Researcher: The target is the molybdopterin synthase sulfur carrier subunit from Arabidopsis: MDKEVTKIESDDTSSVEIKVLLFARARELTGVPDLTLKMPSGSTTQKCLDELVLKFPSLEEVRSCVVLALNEEYTTDSAIVQHRDELAIIPPISGG

The starting nanobody, numbered sequentially along its chain: QVQLVESGGGLVQPGGSLRLSCAASGFTSSFHGMGWYRQAPGKQRELVARFLGAYYPKYADSVKGRFTISGDNAKNTVYLQMNSLKPEDTAVYYCNAVTGRDNGIGIENDYWGQGTQVTVSS

Folding the sequences together gives this model.
């Protein structure tokens, strides 16, 4: 195939980039309020969370008790993320 | 067991203001989010305002710029300041809280208050 890529674009032509928002304990465990995550096209919210735990193993502490929101709407672990989506990771808020 | 108690509803003239409060009690763990919904006669319950995460508010388009949600996590209380009220805001306003699953992702339980009536009429 002679349509081959420039050097910079050879990584993944079927990927999406999302913004991950980290709240409460998740923000504490990672040290950041947000980040950009590059995922294969068709990735689920569960797969995004799995990738986050690989990048930040400390998130294992909360991965089984989070609520997810996609573009400000509560969602499940099976929703498909799209390019430029915002995925919020919401562990329980400490009661005080 | 969880209780959500709303207060602050009432009758007010168009252009007026009300402040709603919702106090949560009887919980065994922290909530994942809290907010306000409303239901007018003959209509479906609709979102008015809610927090996503610790303090990231979302508003229905119809109330943006007029209503403000705020919270006091130390008191497990959420407030809704309603300004520039219109007859279309007449509804029963419900407090909502959500908790996640112990062994899974997503919402497991929704908790609802009994509601407080807001009536905007001349």
């Amino acid at each position: 195939m002679d349509k081959e890529v420039t050097k910079i674009e050879s990584d993944d032509t079927s990927s999406v980039e999302i913004k991950v928002l980290l709240f409460a304990r998740a923000r504490e465990l990672t040290g950041v309020p947000d980040l950009t995550l590059k995922m294969p096209s068709g990735s689920t919210t569960q797969k995004c969370l799995d990738e986050l735990v690989l990048k930040f193993p400390s998130l294992e502490e909360v991965r089984s008790c989070v609520v997810l929101a996609l573009n400000e709407e509560y969602t499940t672990d099976s929703a498909i993320v799209q390019h430029r989506d915002e995925l919020a990771i919401i562990p329980p808020i400490s009661g005080g | 067991q969880v209780q959500l108690v709303e207060s602050g509803g009432g009758l007010v003239q168009p252009g007026g203001s009300l402040r709603l409060s919702c106090a949560a009690s009887g919980f065994t763990s922290s909530f994942h989010g809290m907010g306000w919904y409303r239901q007018a006669p003959g209509k479906q319950r609709e979102l008015v305002a809610r927090f996503l995460g610790a303090y990231y508010p979302k508003y229905a388009d119809s109330v943006k710029g007029r209503f403000t949600i705020s919270g006091d996590n130390a008191k497990n209380t959420v407030y809704l300041q309603m300004n520039s009220l219109k007859p279309e805001d007449t509804a029963v306003y419900y407090c909502n809280a959500v908790t996640g699953r112990d062994n899974g992702i997503g919402i497991e339980n929704d908790y609802w208050g009994q509601g407080t009536q807001v009536t905007v009429s001349s």

Modeller: All structures and changes in binding here are predictions, not measurements.

Researcher: What comes of G53->L with Y56->G in the binder's CDR2? G53 grazes target F23, I90 and I93, while Y56 rests against target L21 and F23.

Modeller: Predicted binding is weaker, so the starting design remains the parent sequence. The variant cannot be placed reliably on the target. Losing an aromatic cover for L21 and F23 could be costly, as could crowding by leucine.

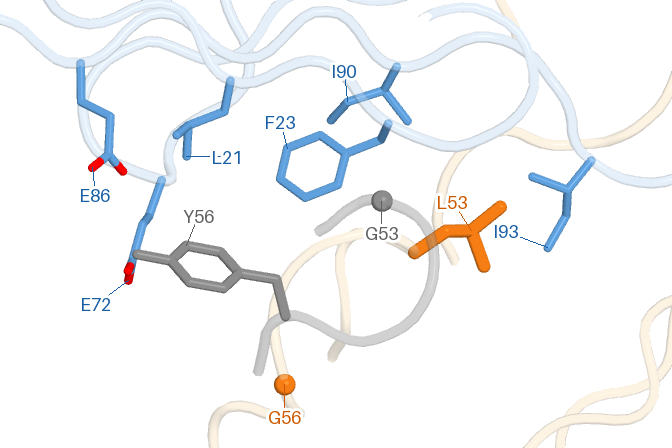
G53->L and Y56->G near target L21, F23, I90 and I93, with old side chains gray, new ones orange and target residues blue. In every panel, a dashed line is a polar contact in that particular model; the text goes by what most predictions agree on, which may be fewer bonds.

Researcher: And S30->E with F31->L in CDR1? S30 touches target P92, and F31 makes a backbone-to-backbone hydrogen bond with target I93.

Modeller: The pair is predicted to be harmless but no improvement, and is not kept. Its modelled placement is uncertain, so contacts cannot explain the tolerance.

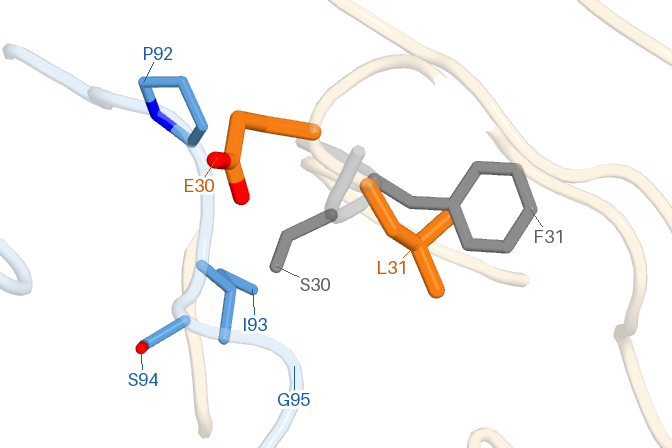
S30->E and F31->L, overlaid on the parent's pose, beside target P92, I93, S94 and G95.

Researcher: What about A54->L with I105->G? A54 brushes target F23 and I93, and I105, in CDR3, lies against target L49, L68 and D77.

Modeller: This variant is expected to be a stronger binder and becomes the parent sequence. L54 finds no lasting partner, and G105 only skims the surface. Binder G104 and G106 give up backbone hydrogen bonds to target S64 and V66, and G104 bonds to the backbone of target D77 instead. Binder H32 gains a bond to target Y74, and binder L52 reaches target I90. Glycine may let CDR3 settle differently, though neither substitution is tested alone.

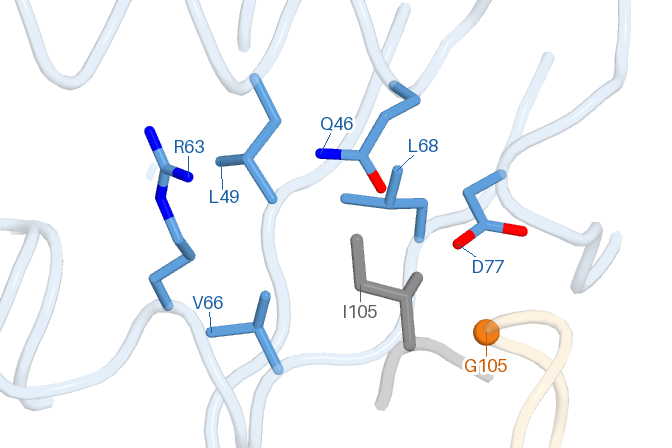
I105->G among target L49, V66, L68 and D77.

Researcher: How does H32->N with P57->I fare? H32, in CDR1, hydrogen-bonds to target Y74 and the C65 backbone, and touches V67, I90, P91 and P92. P57, in CDR2, has no stable contact.

Modeller: The pair is computed to be favorable and is carried forward. N32 bonds to the backbones of both target C65 and I90 while still touching V67 and P92; I57 stays unengaged. Binder Y56 and R101 pick up target A88 and S64, respectively, though L52 leaves target I90. A compact amide plausibly suits these exposed backbone groups, but replacing proline may also matter.

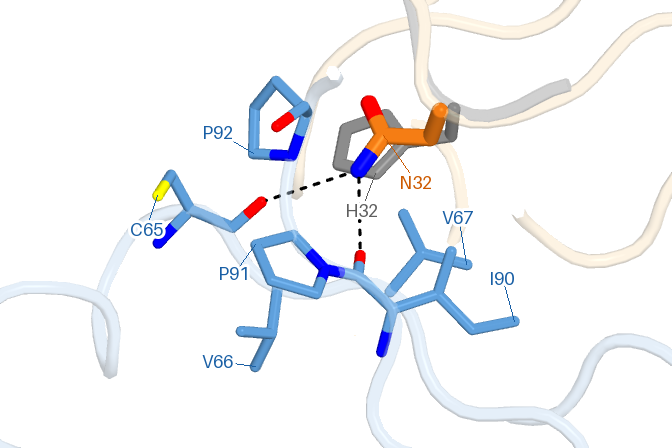
H32->N beside target C65, V67, I90 and P92.

Researcher: What of L54->E with D102->G? In this parent, L54 leans on target I93, while D102, in CDR3, has no regular partner.

Modeller: They are expected to reduce affinity and are dropped. E54 meets target F23 and bonds to the A24 backbone, but binder R101 loses its hold on target S64, C65 and V66. That loss may outweigh the gains.

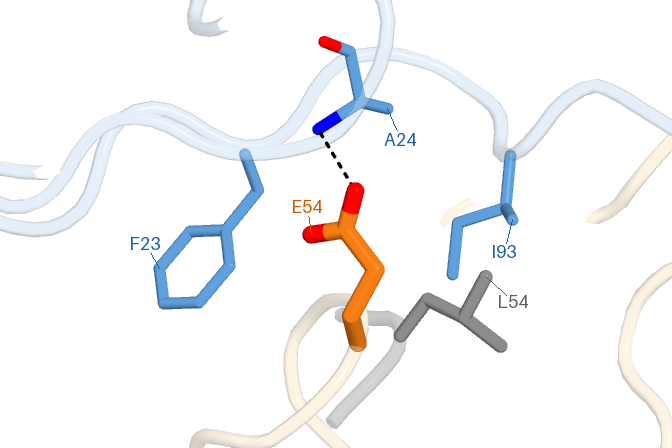
L54->E near target F23, A24 and I93.

Researcher: And G105->I with G106->I? Both glycines lightly touch target T75 and T76, and G105 also brushes D77.

Modeller: Predicted binding is far weaker, and the parent sequence stands. No dependable bound arrangement emerges. Two branched side chains may deny CDR3 a shape that glycines allow.

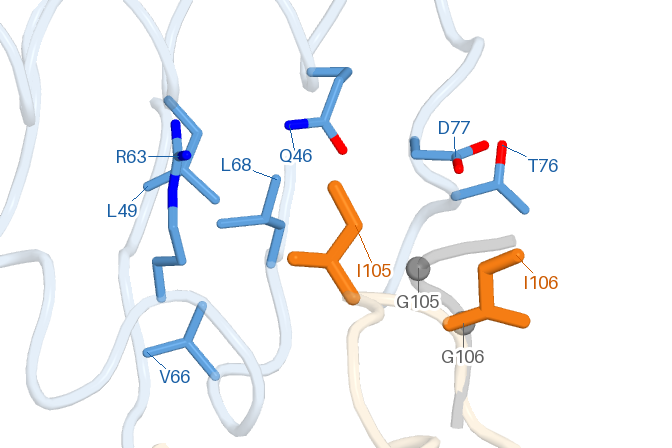
G105->I and G106->I near target L49, L68, T76 and D77.

Researcher: What happens with S29->R and F31->Y in CDR1? S29 makes no lasting contact, and F31 has its backbone bond to target I93.

Modeller: This is computed to be unfavorable, so neither is kept. R29 finds no partner, while Y31 retains the bond and adds packing against target I93. These contacts do not explain the decline.

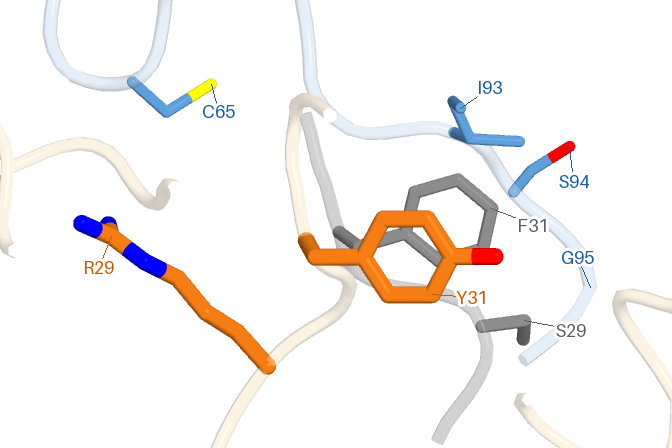
S29->R and F31->Y beside target C65, I93, S94 and G95.

Researcher: How about S29->F with G105->I? S29 is unengaged, and G105 skims target T75, T76 and D77.

Modeller: The variant is expected to be a much weaker binder and is set aside. F29 stays unengaged. I105 returns to target L49, L68 and D77, and the original CDR3 backbone bonds to target S64 and V66 reappear, but binder R101 loses its contacts along that stretch. Isoleucine seems to favor the earlier loop arrangement, gaining hydrophobic contact at R101's expense.

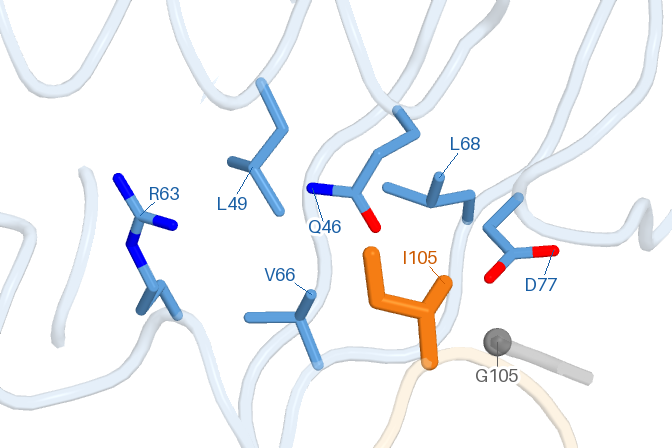
G105->I among target L49, V66, L68 and D77.

Researcher: What do L54->F and G100->S do? L54 touches target I93, and G100, in CDR3, grazes target V67.

Modeller: They are predicted to be harmful, leaving the parent sequence unchanged. F54 has no consistent contact. S100 sits against target C65 and V66 and bonds to the C65 backbone, while binder R101 loses that same segment. Serine may be competing with arginine for the site.

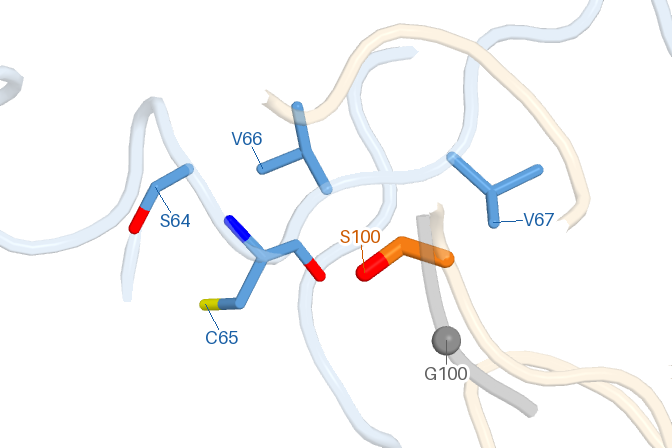
G100->S beside target S64, C65, V66 and V67.

Researcher: And G53->A with E108->K? G53 brushes target I90, while E108, in CDR3, has no stable partner.

Modeller: The pair is expected to enhance affinity and enters the parent sequence. A53 rests on target F23, and binder L52 regains target I90. A methyl group may fill a small hydrophobic gap, where the earlier leucine was perhaps too large. K108 makes no lasting contact, but its charge reversal could contribute.

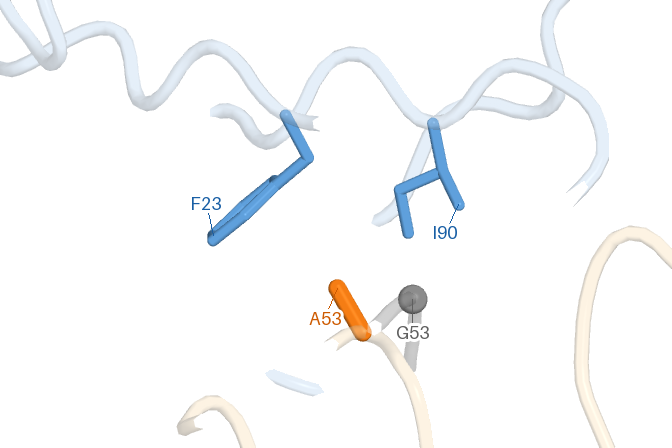
G53->A near target F23 and I90.

Researcher: What about L54->E with G105->S? L54 now only grazes target F23, and G105 still skims target T75, T76 and D77.

Modeller: Predicted binding is weaker, so both are discarded. E54 has no regular partner, S105 just brushes target D77, and binder R101 again lets go of target S64 through V66. Even a small side chain at 105 may disturb the loop, although its effect is not isolated.

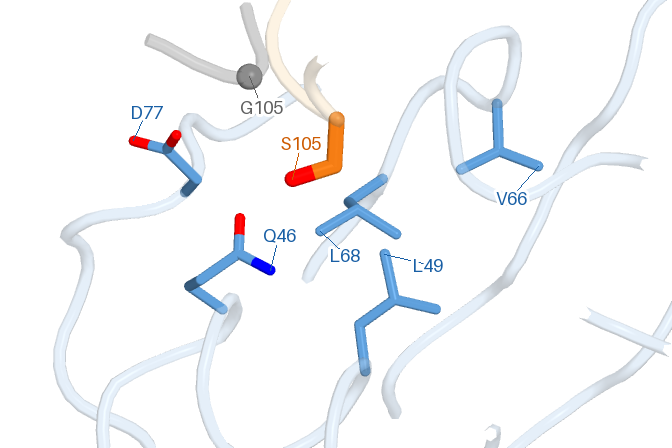
G105->S near target L49, V66, L68 and D77.

Researcher: How do L54->E and D102->G fare on the present parent? L54 lightly touches target F23, and D102 is unengaged.

Modeller: Here they are predicted to be helpful, and both are kept. E54 only grazes target F23, and G102 has no stable contact. Binder R101 now holds its place and adds packing against target V66. This same pair is computed to be unfavorable without A53 and K108, so the background matters, perhaps by steadying R101.

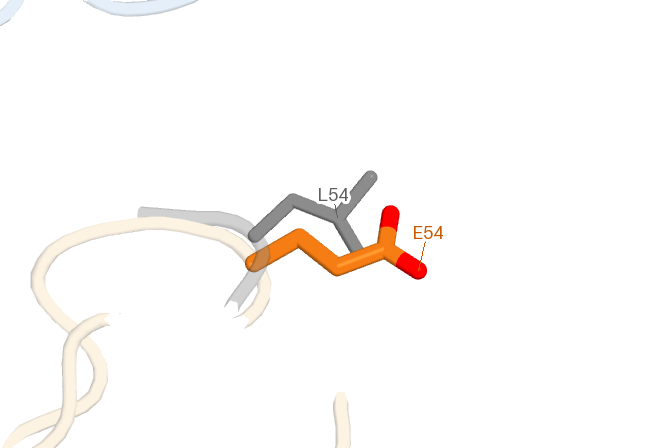
L54->E, with no target residue near enough to be drawn.

Researcher: What follows from N32->L with F51->N? N32 bonds to the backbones of target C65 and I90 and touches V67 and P92. F51, in CDR2, lies against target I93.

Modeller: The variant is computed to be strongly unfavorable and is not adopted. L32 touches target V67 and Y74 without those bonds, and N51 merely grazes Y74. The binder shifts, losing hydrogen bonds from its S30, F31 and R50 to target G95, I93 and E72, respectively. Removing a polar anchor and an aromatic support together probably unseats it.

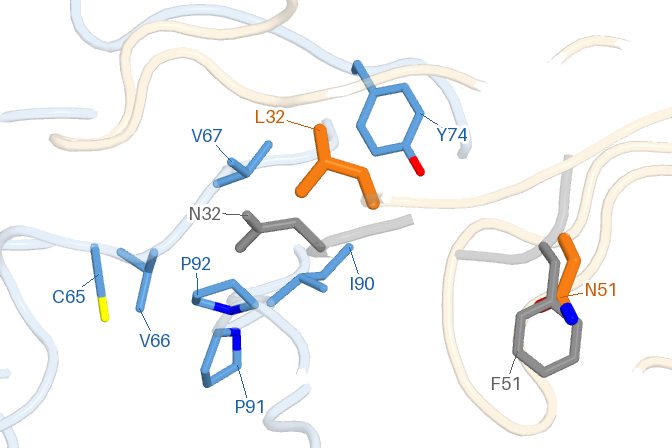
N32->L and F51->N among target C65, V67, Y74, I90 and P92.

Researcher: And G100->V with G105->V? G100 brushes target V66 and V67, and G105 brushes target T75, T76 and D77.

Modeller: These are expected to reduce affinity, so the glycines stay. V100 meets target C65, V105 meets target L49 and R63, and binder K108 reaches target Y74. Yet binder R101 loses target S64 through V66, suggesting again that added bulk displaces a more useful interaction.

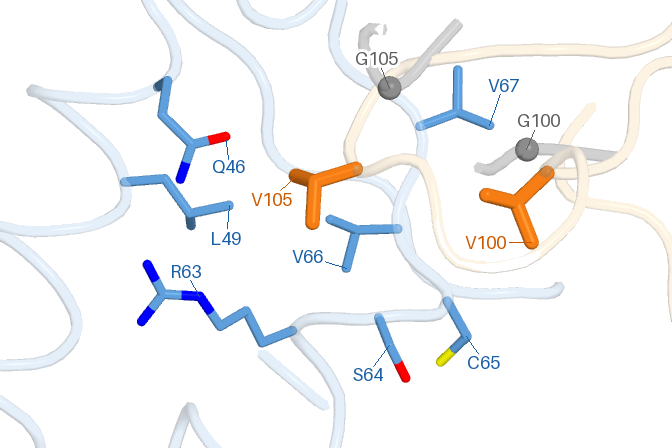
G100->V and G105->V near target L49, R63, C65 and V66.

Researcher: What about T28->I with F31->I in CDR1? T28 has no lasting contact, and F31 bonds through its backbone to target I93.

Modeller: Predicted binding is about the same, and the parent sequence is retained. I28 is unengaged and I31 keeps the bond, although binder S30 loses contacts with target P92 and I93. A backbone interaction may explain why 31 tolerates isoleucine and leucine, but it leaves the tyrosine variant's decline unexplained.

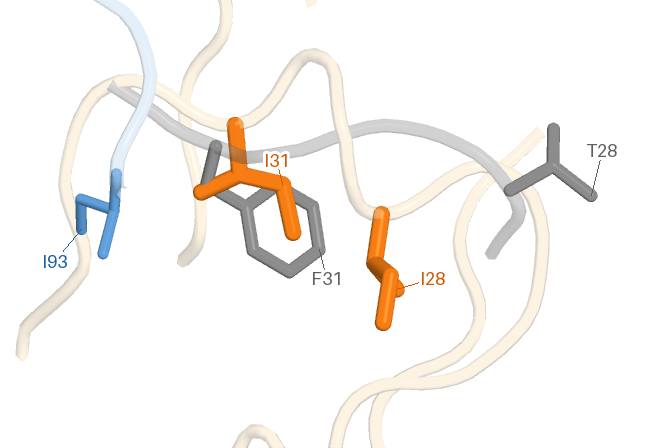
T28->I and F31->I beside target I93.

Researcher: How about N32->M with M34->V? N32 bridges the backbones of target C65 and I90, and M34, also in CDR1, grazes target Y74.

Modeller: The pair is predicted to be very harmful and is rejected. M32 lies against target V67, I90, P91 and P92, while V34 has no stable contact. Binder S30, L52 and R101 also lose interactions. Like leucine, methionine cannot reproduce the amide's hydrogen bonds, which is a likely cost, though V34 might also alter the loop's support.

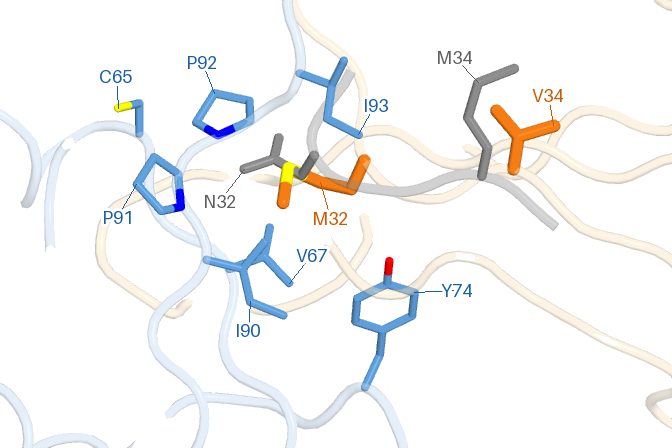
N32->M and M34->V among target C65, V67, Y74, I90 and P92.

Researcher: Which design comes out best overall?

Modeller: The one carrying H32->N, G53->A, A54->E, P57->I, D102->G, I105->G and E108->K. Its interface is confidently modelled, and it is expected to be a far stronger binder than the start: QVQLVESGGGLVQPGGSLRLSCAASGFTSSFNGMGWYRQAPGKQRELVARFLAEYYIKYADSVKGRFTISGDNAKNTVYLQMNSLKPEDTAVYYCNAVTGRGNGGGIKNDYWGQGTQVTVSS

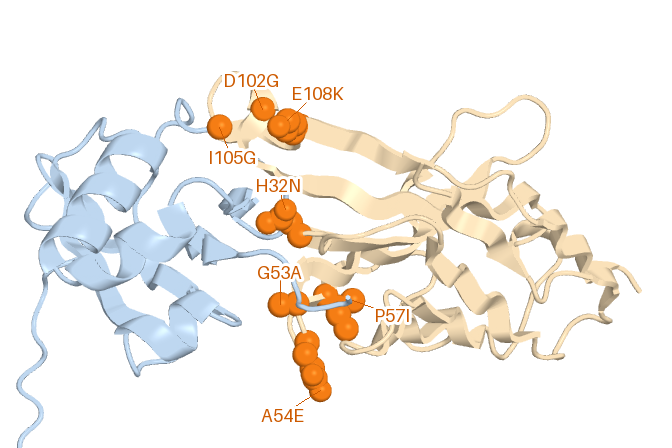
The whole final complex, with the target pale blue, the binder pale orange and side chains differing from the start as orange spheres.

Researcher: What does this target want from a binder?

Modeller: The predictions favor polar groups that meet its exposed backbone: binder N32 at target C65 and I90, binder S30 and the F31 backbone along target I93 to G95, and binder R101 at target V66, with a salt bridge to D77. Binder R50 and K58 supply positive charge for target E73.

They also favor hydrophobic cover of fitting size: small A53 and aromatic Y56 around target F23, F51 on target I93, and L52, V98 and I107 around target Y74.

Since the substitutions come in pairs, individual roles remain inferences. Still, the predictions favor keeping glycine at binder 100, 105 and 106, and avoiding hydrophobic replacements at 32 or extra CDR3 contacts that cost R101 its place.